Side-chain substitutions in a minibinder against a bacterial TPP-binding protein

The target is a bacterial thiamine pyrophosphate enzyme N-terminal TPP-binding domain-containing protein.

Target sequence: MSEWADDIFNVLIEAGVRQVAYVPDMGHKRLIERCNADERMTAVLLTTEEEGVALLAGAWLGGERGVLLMQSSGIGNCINMFSLTRSCELPLLMLVTMRGQWREFNPWQKPMGRNAKKLLTTAGFDVEVVSKPGAAAETVAEAAEGVFKNNCRTAVLLHQKLTPKKTFGK

Starting binder sequence: MKYRELVRELSKYSYDGSKARELARQIIELMAEEGVLSPEKARAAAEVVDMLEDSGYLIVLFARALARE

However plausible they look, the structures and binding effects described here are computed predictions, and none has been measured.

1. The first variant changes alanine 44 to valine, glutamate 47 to isoleucine and leucine 66 to isoleucine. It performs about the same in silico as the starting design, which remains the template, the best design so far and the basis for the next variant. In the binder's third helix, Val44 keeps alanine's contact with target Leu61, while Ile47 only grazes target Cys88. In the fourth helix, Ile66 meets target Gly58 and Leu61 as leucine does, so most of the nonpolar fit seems preserved.

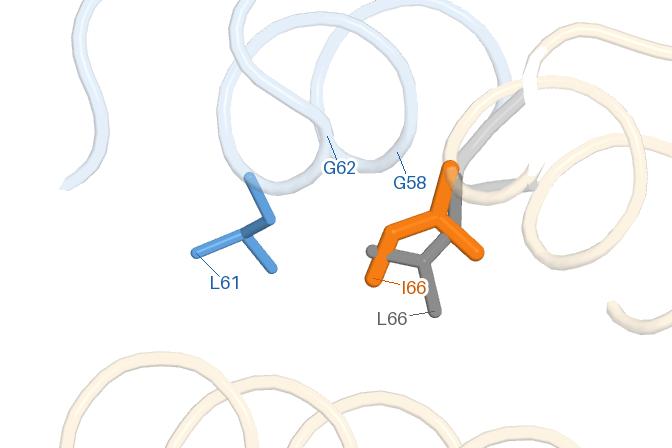
Leucine 66 to isoleucine, with the old side chain in gray, the new one in orange and target Gly58, Leu61 and Gly62 in blue. In every panel, a dashed line is a polar contact in that particular model; the text counts only contacts that most of the models share.

2. Tyrosine 57 to alanine, leucine 58 to isoleucine and leucine 66 to asparagine together underperform badly in silico. In the template, Tyr57 hydrogen-bonds to target Glu50, and Leu58 rests against target Glu51, Ala54 and Met81. The variant cannot be placed reliably on the target. Alanine cannot make tyrosine's hydrogen bond, and asparagine brings a polar amide to a nonpolar contact, but any of these fourth-helix changes could contribute.

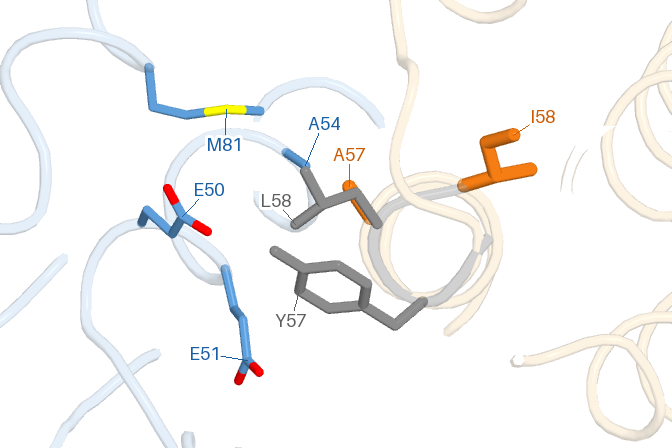
Leucine 58 to isoleucine and tyrosine 57 to alanine, overlaid on the template's pose beside target Glu50, Glu51, Ala54 and Met81.

3. Changing valine 48 to methionine gives a variant that underperforms in silico. Val48, in the binder's third helix, sits against target Leu84 and Cys88. Methionine keeps both partners and also reaches target Leu90. The extra reach brings no benefit, perhaps because a long, flexible chain is harder to settle in a space that suits compact valine.

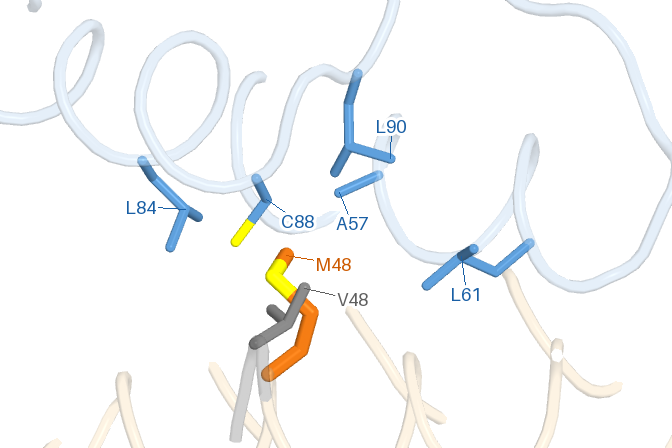
Valine 48 to methionine among target Ala57, Leu61, Leu84, Cys88 and Leu90.

4. Next comes leucine 61 to arginine, in the binder's fourth helix, and it outperforms the template in silico. The leucine lies against target Glu51 and Leu55. Arginine retains those contacts while adding a salt bridge to Glu51 and a hydrogen bond to the backbone of target Leu45. Its hydrocarbon stem probably stands in for leucine while its charged tip finds polar partners. Binder Phe62 also gains contact with target Ala54. This variant becomes the template, carrying Arg61 forward.

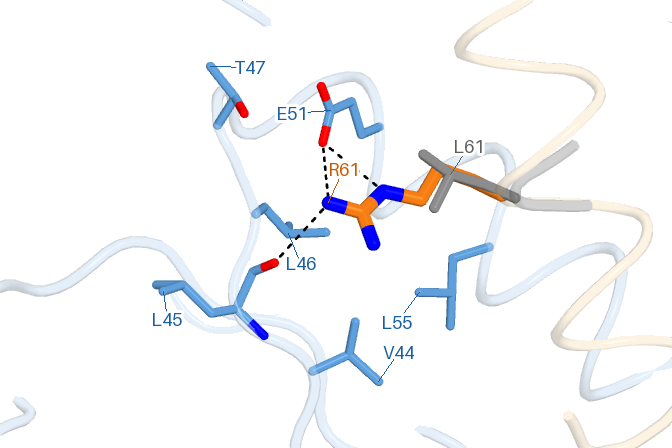
Binder leucine 61 to arginine, with target Val44, Leu45, Leu46, Thr47, Glu51 and Leu55.

5. With leucine 52 to aspartate, alanine 65 to serine and leucine 66 to alanine, the design underperforms by a wide margin in silico. The original residues all make nonpolar contacts: Leu52 with target Leu84, Ala65 with target Leu55, Gly58 and Ala59, and Leu66 with target Gly58 and Leu61. No dependable model of the complex emerges. Added charge, added polarity and lost bulk could each weaken this greasy face.

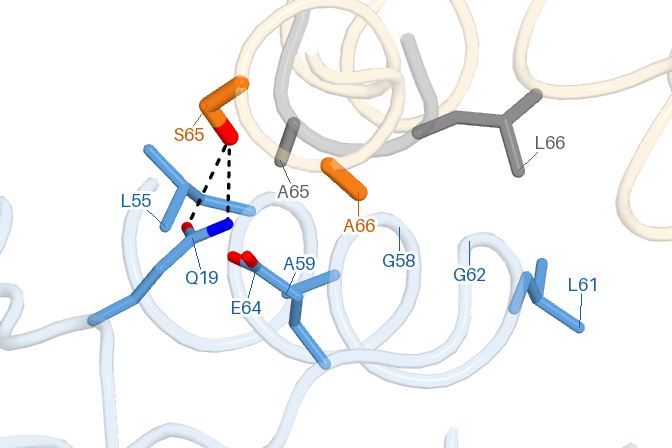
Alanine 65 to serine and leucine 66 to alanine near target Leu55, Gly58, Ala59 and Leu61.

6. This variant combines alanine 45 to glycine, glutamate 47 to glutamine and leucine 52 to tyrosine, all in the third helix. It underperforms in silico. Gln47 still meets target Cys88, and Tyr52 keeps target Leu84 while adding Ala54, so the contacts do not explain the decline. Glycine may loosen the helix, or the tyrosine ring may fit awkwardly.

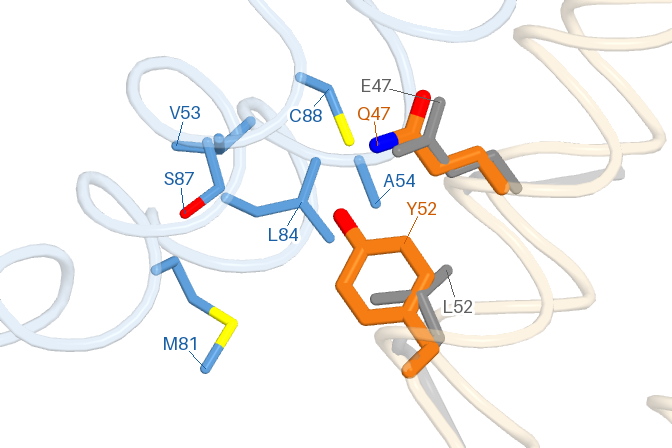
Leucine 52 to tyrosine and glutamate 47 to glutamine, with target Ala54, Met81, Leu84 and Cys88.

7. Alanine 65 to glycine roughly ties the template in silico and is not kept. Removing the methyl group gives up contact with target Leu55, Gly58 and Ala59, but the binder's backbone now hydrogen-bonds to target Gln19. Elsewhere, binder Glu47 loses touch with target Cys88. The new bond may offset the lost packing.

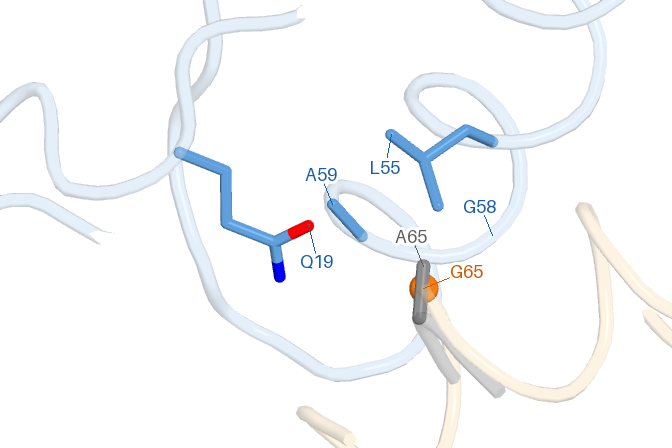
Alanine 65 to glycine beside target Gln19, Leu55, Gly58 and Ala59.

8. Glutamate 47 to aspartate, phenylalanine 62 to tyrosine and arginine 68 to lysine come as a set, which heavily underperforms in silico. In the template, Glu47 touches target Cys88, Phe62 covers target Ala54, Ala57, Gly58 and Leu61, and Arg68 hydrogen-bonds to the backbone of target Gly62. The variant's position on the target is uncertain. A hydroxyl on the nonpolar patch under Phe62 is one possible cost, though its effect cannot be separated from the others.

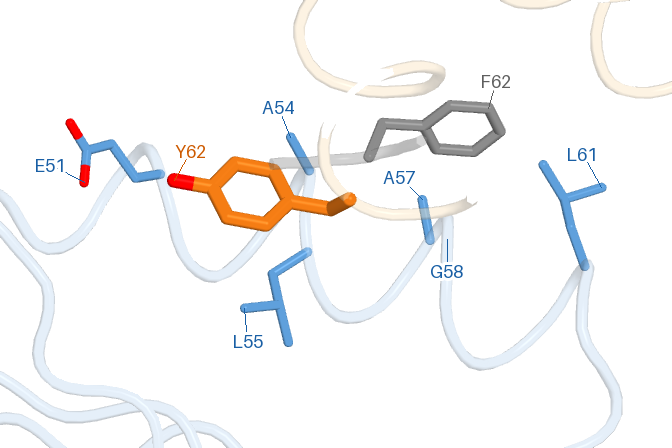
Phenylalanine 62 to tyrosine over target Ala54, Ala57, Gly58 and Leu61.

9. A variant carrying leucine 37 to isoleucine, methionine 51 to histidine and phenylalanine 62 to tyrosine underperforms in silico. Binder position 37, in a loop, is marginal to the interface either way. His51 keeps methionine's contacts with target Leu84, Ser87 and Cys88, and Tyr62 keeps those of phenylalanine, while binder Ala44 parts from target Leu61. With partners so similar, the greater polarity of the new rings may be the drawback.

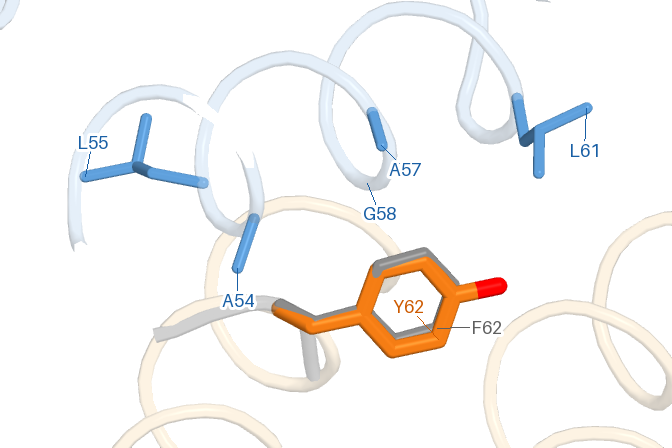
Phenylalanine 62 to tyrosine, with target Ala54, Leu55, Ala57, Gly58 and Leu61.

10. Here the substitutions are glutamate 47 to tryptophan, tyrosine 57 to arginine and leucine 66 to histidine. In silico, the result severely underperforms. It yields no trustworthy bound arrangement, so only the old contacts offer clues. The set puts a bulky ring by target Cys88, removes the tyrosine that bonds to target Glu50 and brings polarity to target Gly58 and Leu61. Offering arginine to the acidic patch is not enough to compensate.

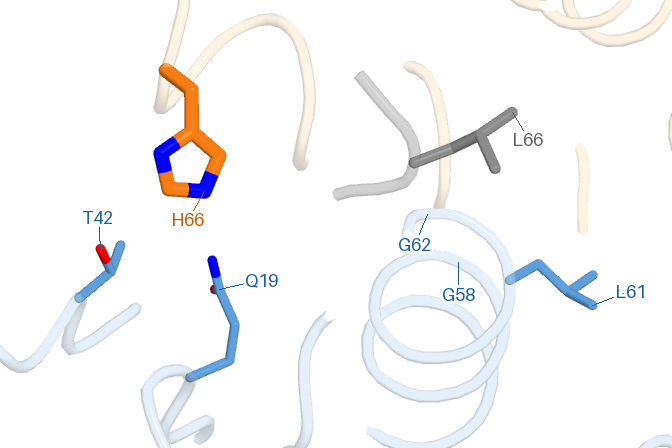
Leucine 66 to histidine, superimposed on the template's pose near target Gly58, Leu61 and Gly62.

11. On its own, leucine 52 to asparagine underperforms sharply in silico. Binder Leu52 presses against target Leu84, whereas asparagine only brushes target Met81 and Leu84. The two side chains have similar branching, but an amide needs hydrogen-bond partners that these greasy neighbors supply poorly. This single change suggests that hydrophobic contact at position 52 matters a great deal, and it fits the result with aspartate in variant 5.

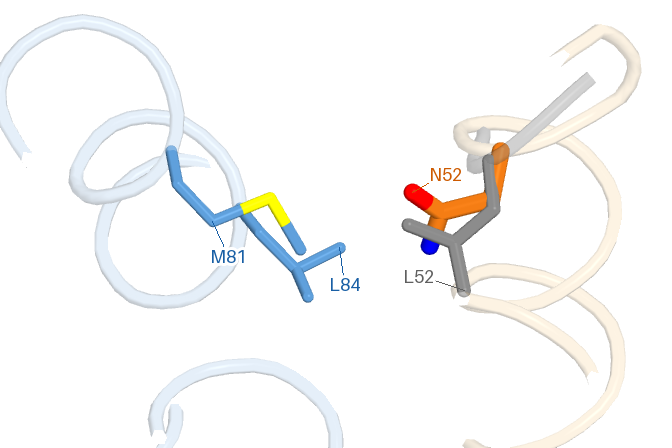
Leucine 52 to asparagine facing target Met81 and Leu84.

12. Swapping lysine 41 to arginine leaves performance in silico essentially unchanged, and the template stays. Lys41, in the binder's third helix, leans on target Leu61, while arginine makes only glancing contact with target Trp60, Leu61, Gly62 and Gly63. Both are long and positively charged, which may be why they serve about equally here.

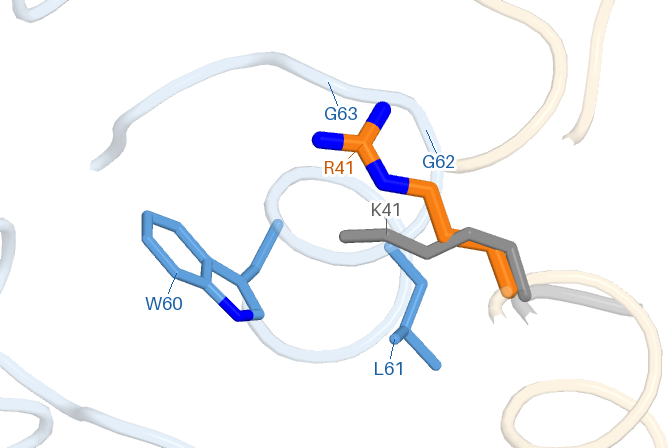
Lysine 41 to arginine alongside target Trp60, Leu61, Gly62 and Gly63.

13. Lysine 41 to threonine, phenylalanine 62 to leucine and leucine 66 to isoleucine produce a variant that greatly underperforms in silico. Thr41 still reaches target Leu61, and binder Val48 gains contact with it, but binder positions 44, 62 and 66 all lose theirs. Binder Glu47 and Met51 also let go of target Cys88 and Ser87, respectively. The interface appears to shift, possibly because leucine cannot cover as much as the aromatic ring, though no variant tests that alone.

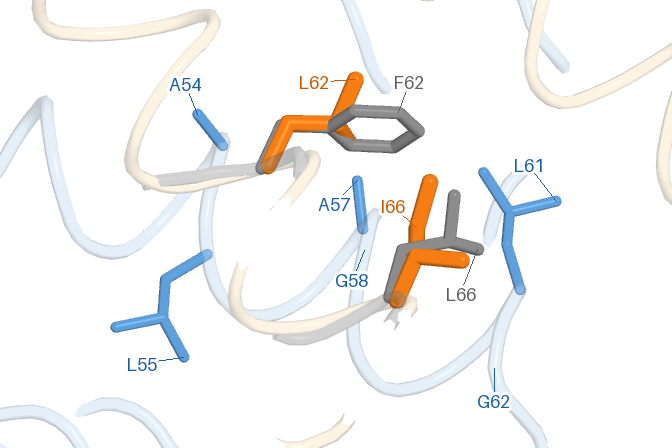
Phenylalanine 62 to leucine and leucine 66 to isoleucine along target Ala54, Ala57, Gly58 and Leu61.

14. When alanine 44 to valine is joined by phenylalanine 62 to histidine and alanine 65 to arginine, the design underperforms steeply in silico. The modelling settles on no clear placement. Val44 is tolerated in variant 1, which points toward the other substitutions. Histidine makes the ring over target Ala57 and Gly58 more polar, and arginine probably struggles to fit where alanine's methyl meets target Leu55, Gly58 and Ala59.

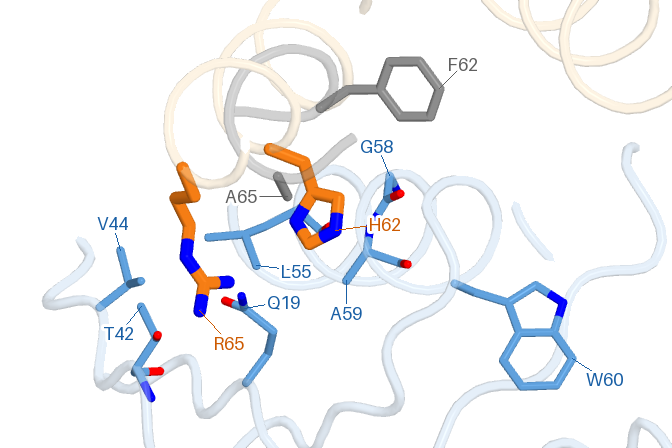
Phenylalanine 62 to histidine and alanine 65 to arginine, overlaid on the template's pose by target Leu55, Gly58 and Ala59.

15. Methionine 51 to lysine, arginine 61 to glycine and leucine 66 to isoleucine jointly underperform in silico. Gly61 has neither the salt bridge to target Glu51 nor the hydrogen bond to target Leu45, and Lys51 loses target Leu84. Ile66 keeps leucine's partners. There are gains elsewhere: binder Leu52 reaches target Ala54, the Ala65 backbone bonds to target Gln19, and Arg68 forms a salt bridge with target Glu64. These apparently fall short of repaying the losses.

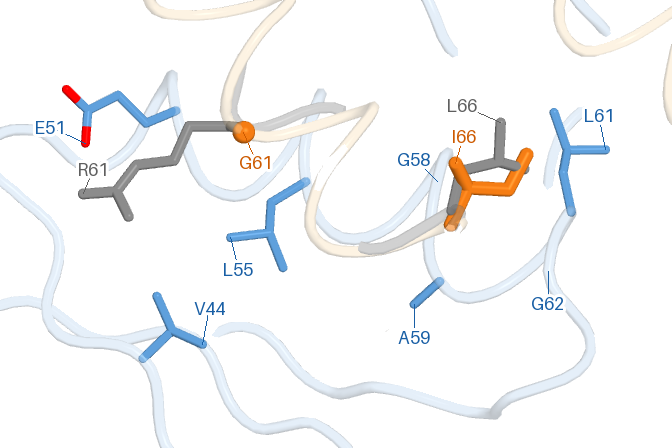
Leucine 66 to isoleucine and arginine 61 to glycine, with target Glu51, Leu55, Gly58 and Leu61.

16. The single substitution alanine 45 to leucine underperforms drastically in silico. Ala45, in the binder's third helix, hardly reaches target Leu61, yet with leucine there the complex can no longer be modelled with confidence. So faint a contact does not explain the effect. The larger side chain may crowd the interface or disturb the packing of the binder's own helices.

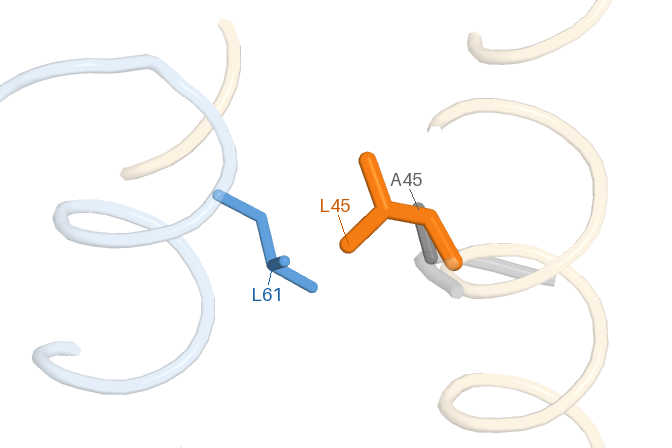
Alanine 45 to leucine, placed on the template's pose next to target Leu61.

17. With valine 48 to glycine, the binder underperforms in silico. Valine's contacts with target Leu84 and Cys88 fade to almost nothing, although binder Leu52 picks up target Met81. Glycine probably leaves a gap and makes the helix more flexible. Since methionine also does worse here, the position seems to favor a medium-sized, compact hydrophobic residue.

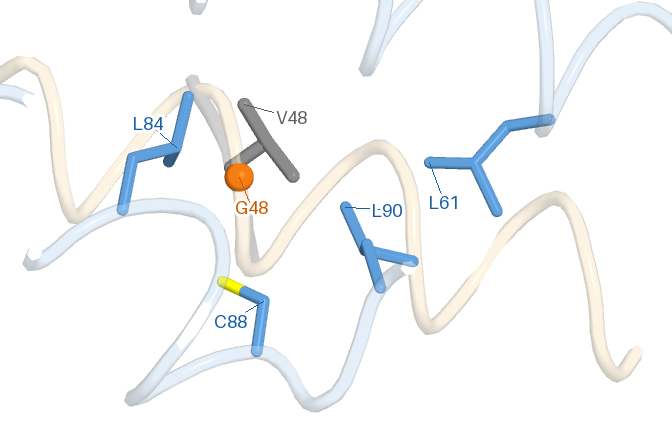
Valine 48 to glycine among target Leu61, Leu84, Cys88 and Leu90.

18. This variant changes lysine 41 to glutamate, glutamate 47 to tyrosine and leucine 58 to asparagine, and it underperforms in silico. Glu41 largely withdraws from target Leu61, while Tyr47 maintains contact with target Cys88. Asn58 holds target Ala54 and Met81 but loses leucine's contacts with Glu50 and Glu51. Binder Leu52 gains target Met81, and binder Met51 loses target Ser87. Thinner packing at position 58 or the reversed charge at 41 could be responsible.

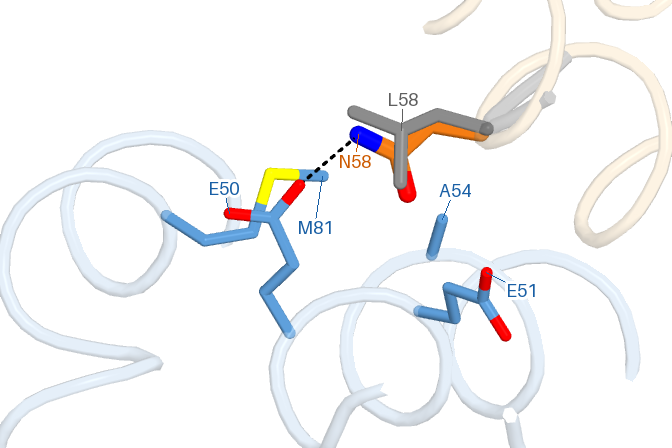
Leucine 58 to asparagine beside target Glu50, Glu51, Ala54 and Met81.

19. Lysine 41 to arginine, arginine 68 to lysine and glutamate 69 to glutamine together outperform the template in silico, and all are kept. At the binder's tail, Gln69 hydrogen-bonds to target Gln19, whereas glutamate has no steady partner. The backbone of binder Ala65 bonds to Gln19 too. Lys68 stays against target Glu64 but gives up arginine's bond to the backbone of target Gly62. Arg41 keeps target Leu61, and binder Glu47 loses target Cys88. Because Arg41 alone is neutral in variant 12, the tail changes are the likelier source of the gain, though neither is tested separately.

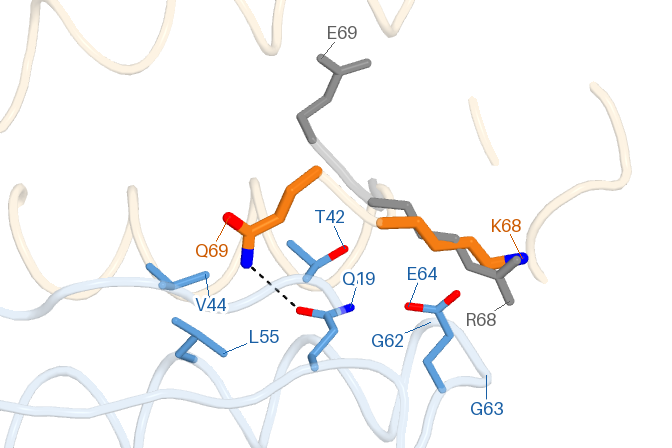
Arginine 68 to lysine and glutamate 69 to glutamine near target Gln19, Gly62, Gly63 and Glu64.

Variant 19 is the best design overall and far outperforms the starting binder in silico. It carries leucine 61 to arginine from variant 4, plus lysine 41 to arginine, arginine 68 to lysine and glutamate 69 to glutamine.

Final binder sequence: MKYRELVRELSKYSYDGSKARELARQIIELMAEEGVLSPERARAAAEVVDMLEDSGYLIVRFARALAKQ

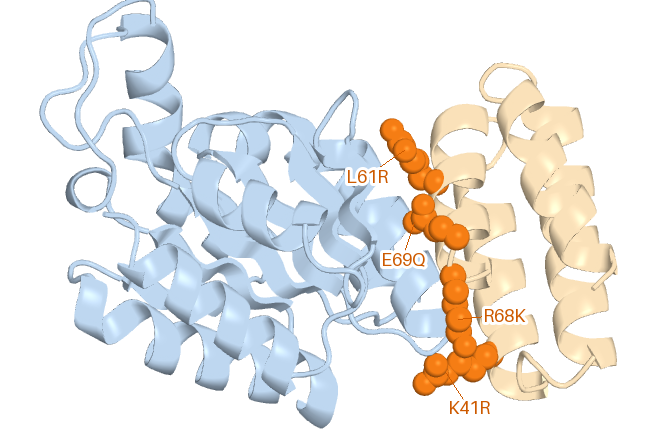
The final complex, with the target in pale blue, the binder in pale orange and side chains that differ from the start as orange spheres.

For this target, the predictions favor a closely fitted nonpolar face built from two binder helices. In the third helix, that means compact Val48 and hydrophobic Met51 and Leu52 against the target patch formed by Leu84, Ser87 and Cys88. In the fourth, Leu58, aromatic Phe62, a small residue at 65 and aliphatic Leu66 follow the target helix that bears Ala54, Gly58 and Leu61. The preferences at binder positions 48 and 52 rest on single substitutions, while those at 51, 57, 58, 62 and 66 come from combinations and are less certain.

Around that face, the predictions favor polar groups with specific partners. The clearest case is binder Arg61, which engages target Glu51 and the Leu45 backbone. The best design also pairs Tyr57 with target Glu50 and Gln69 with target Gln19, and either lysine or arginine serves at binder position 41.

The predictions argue against a polar residue at binder position 52, a much longer or smaller one at 48, and added bulk at 45. More tentatively, they discourage replacing Phe62, enlarging position 65, or putting polar side chains at 51, 58 and 66.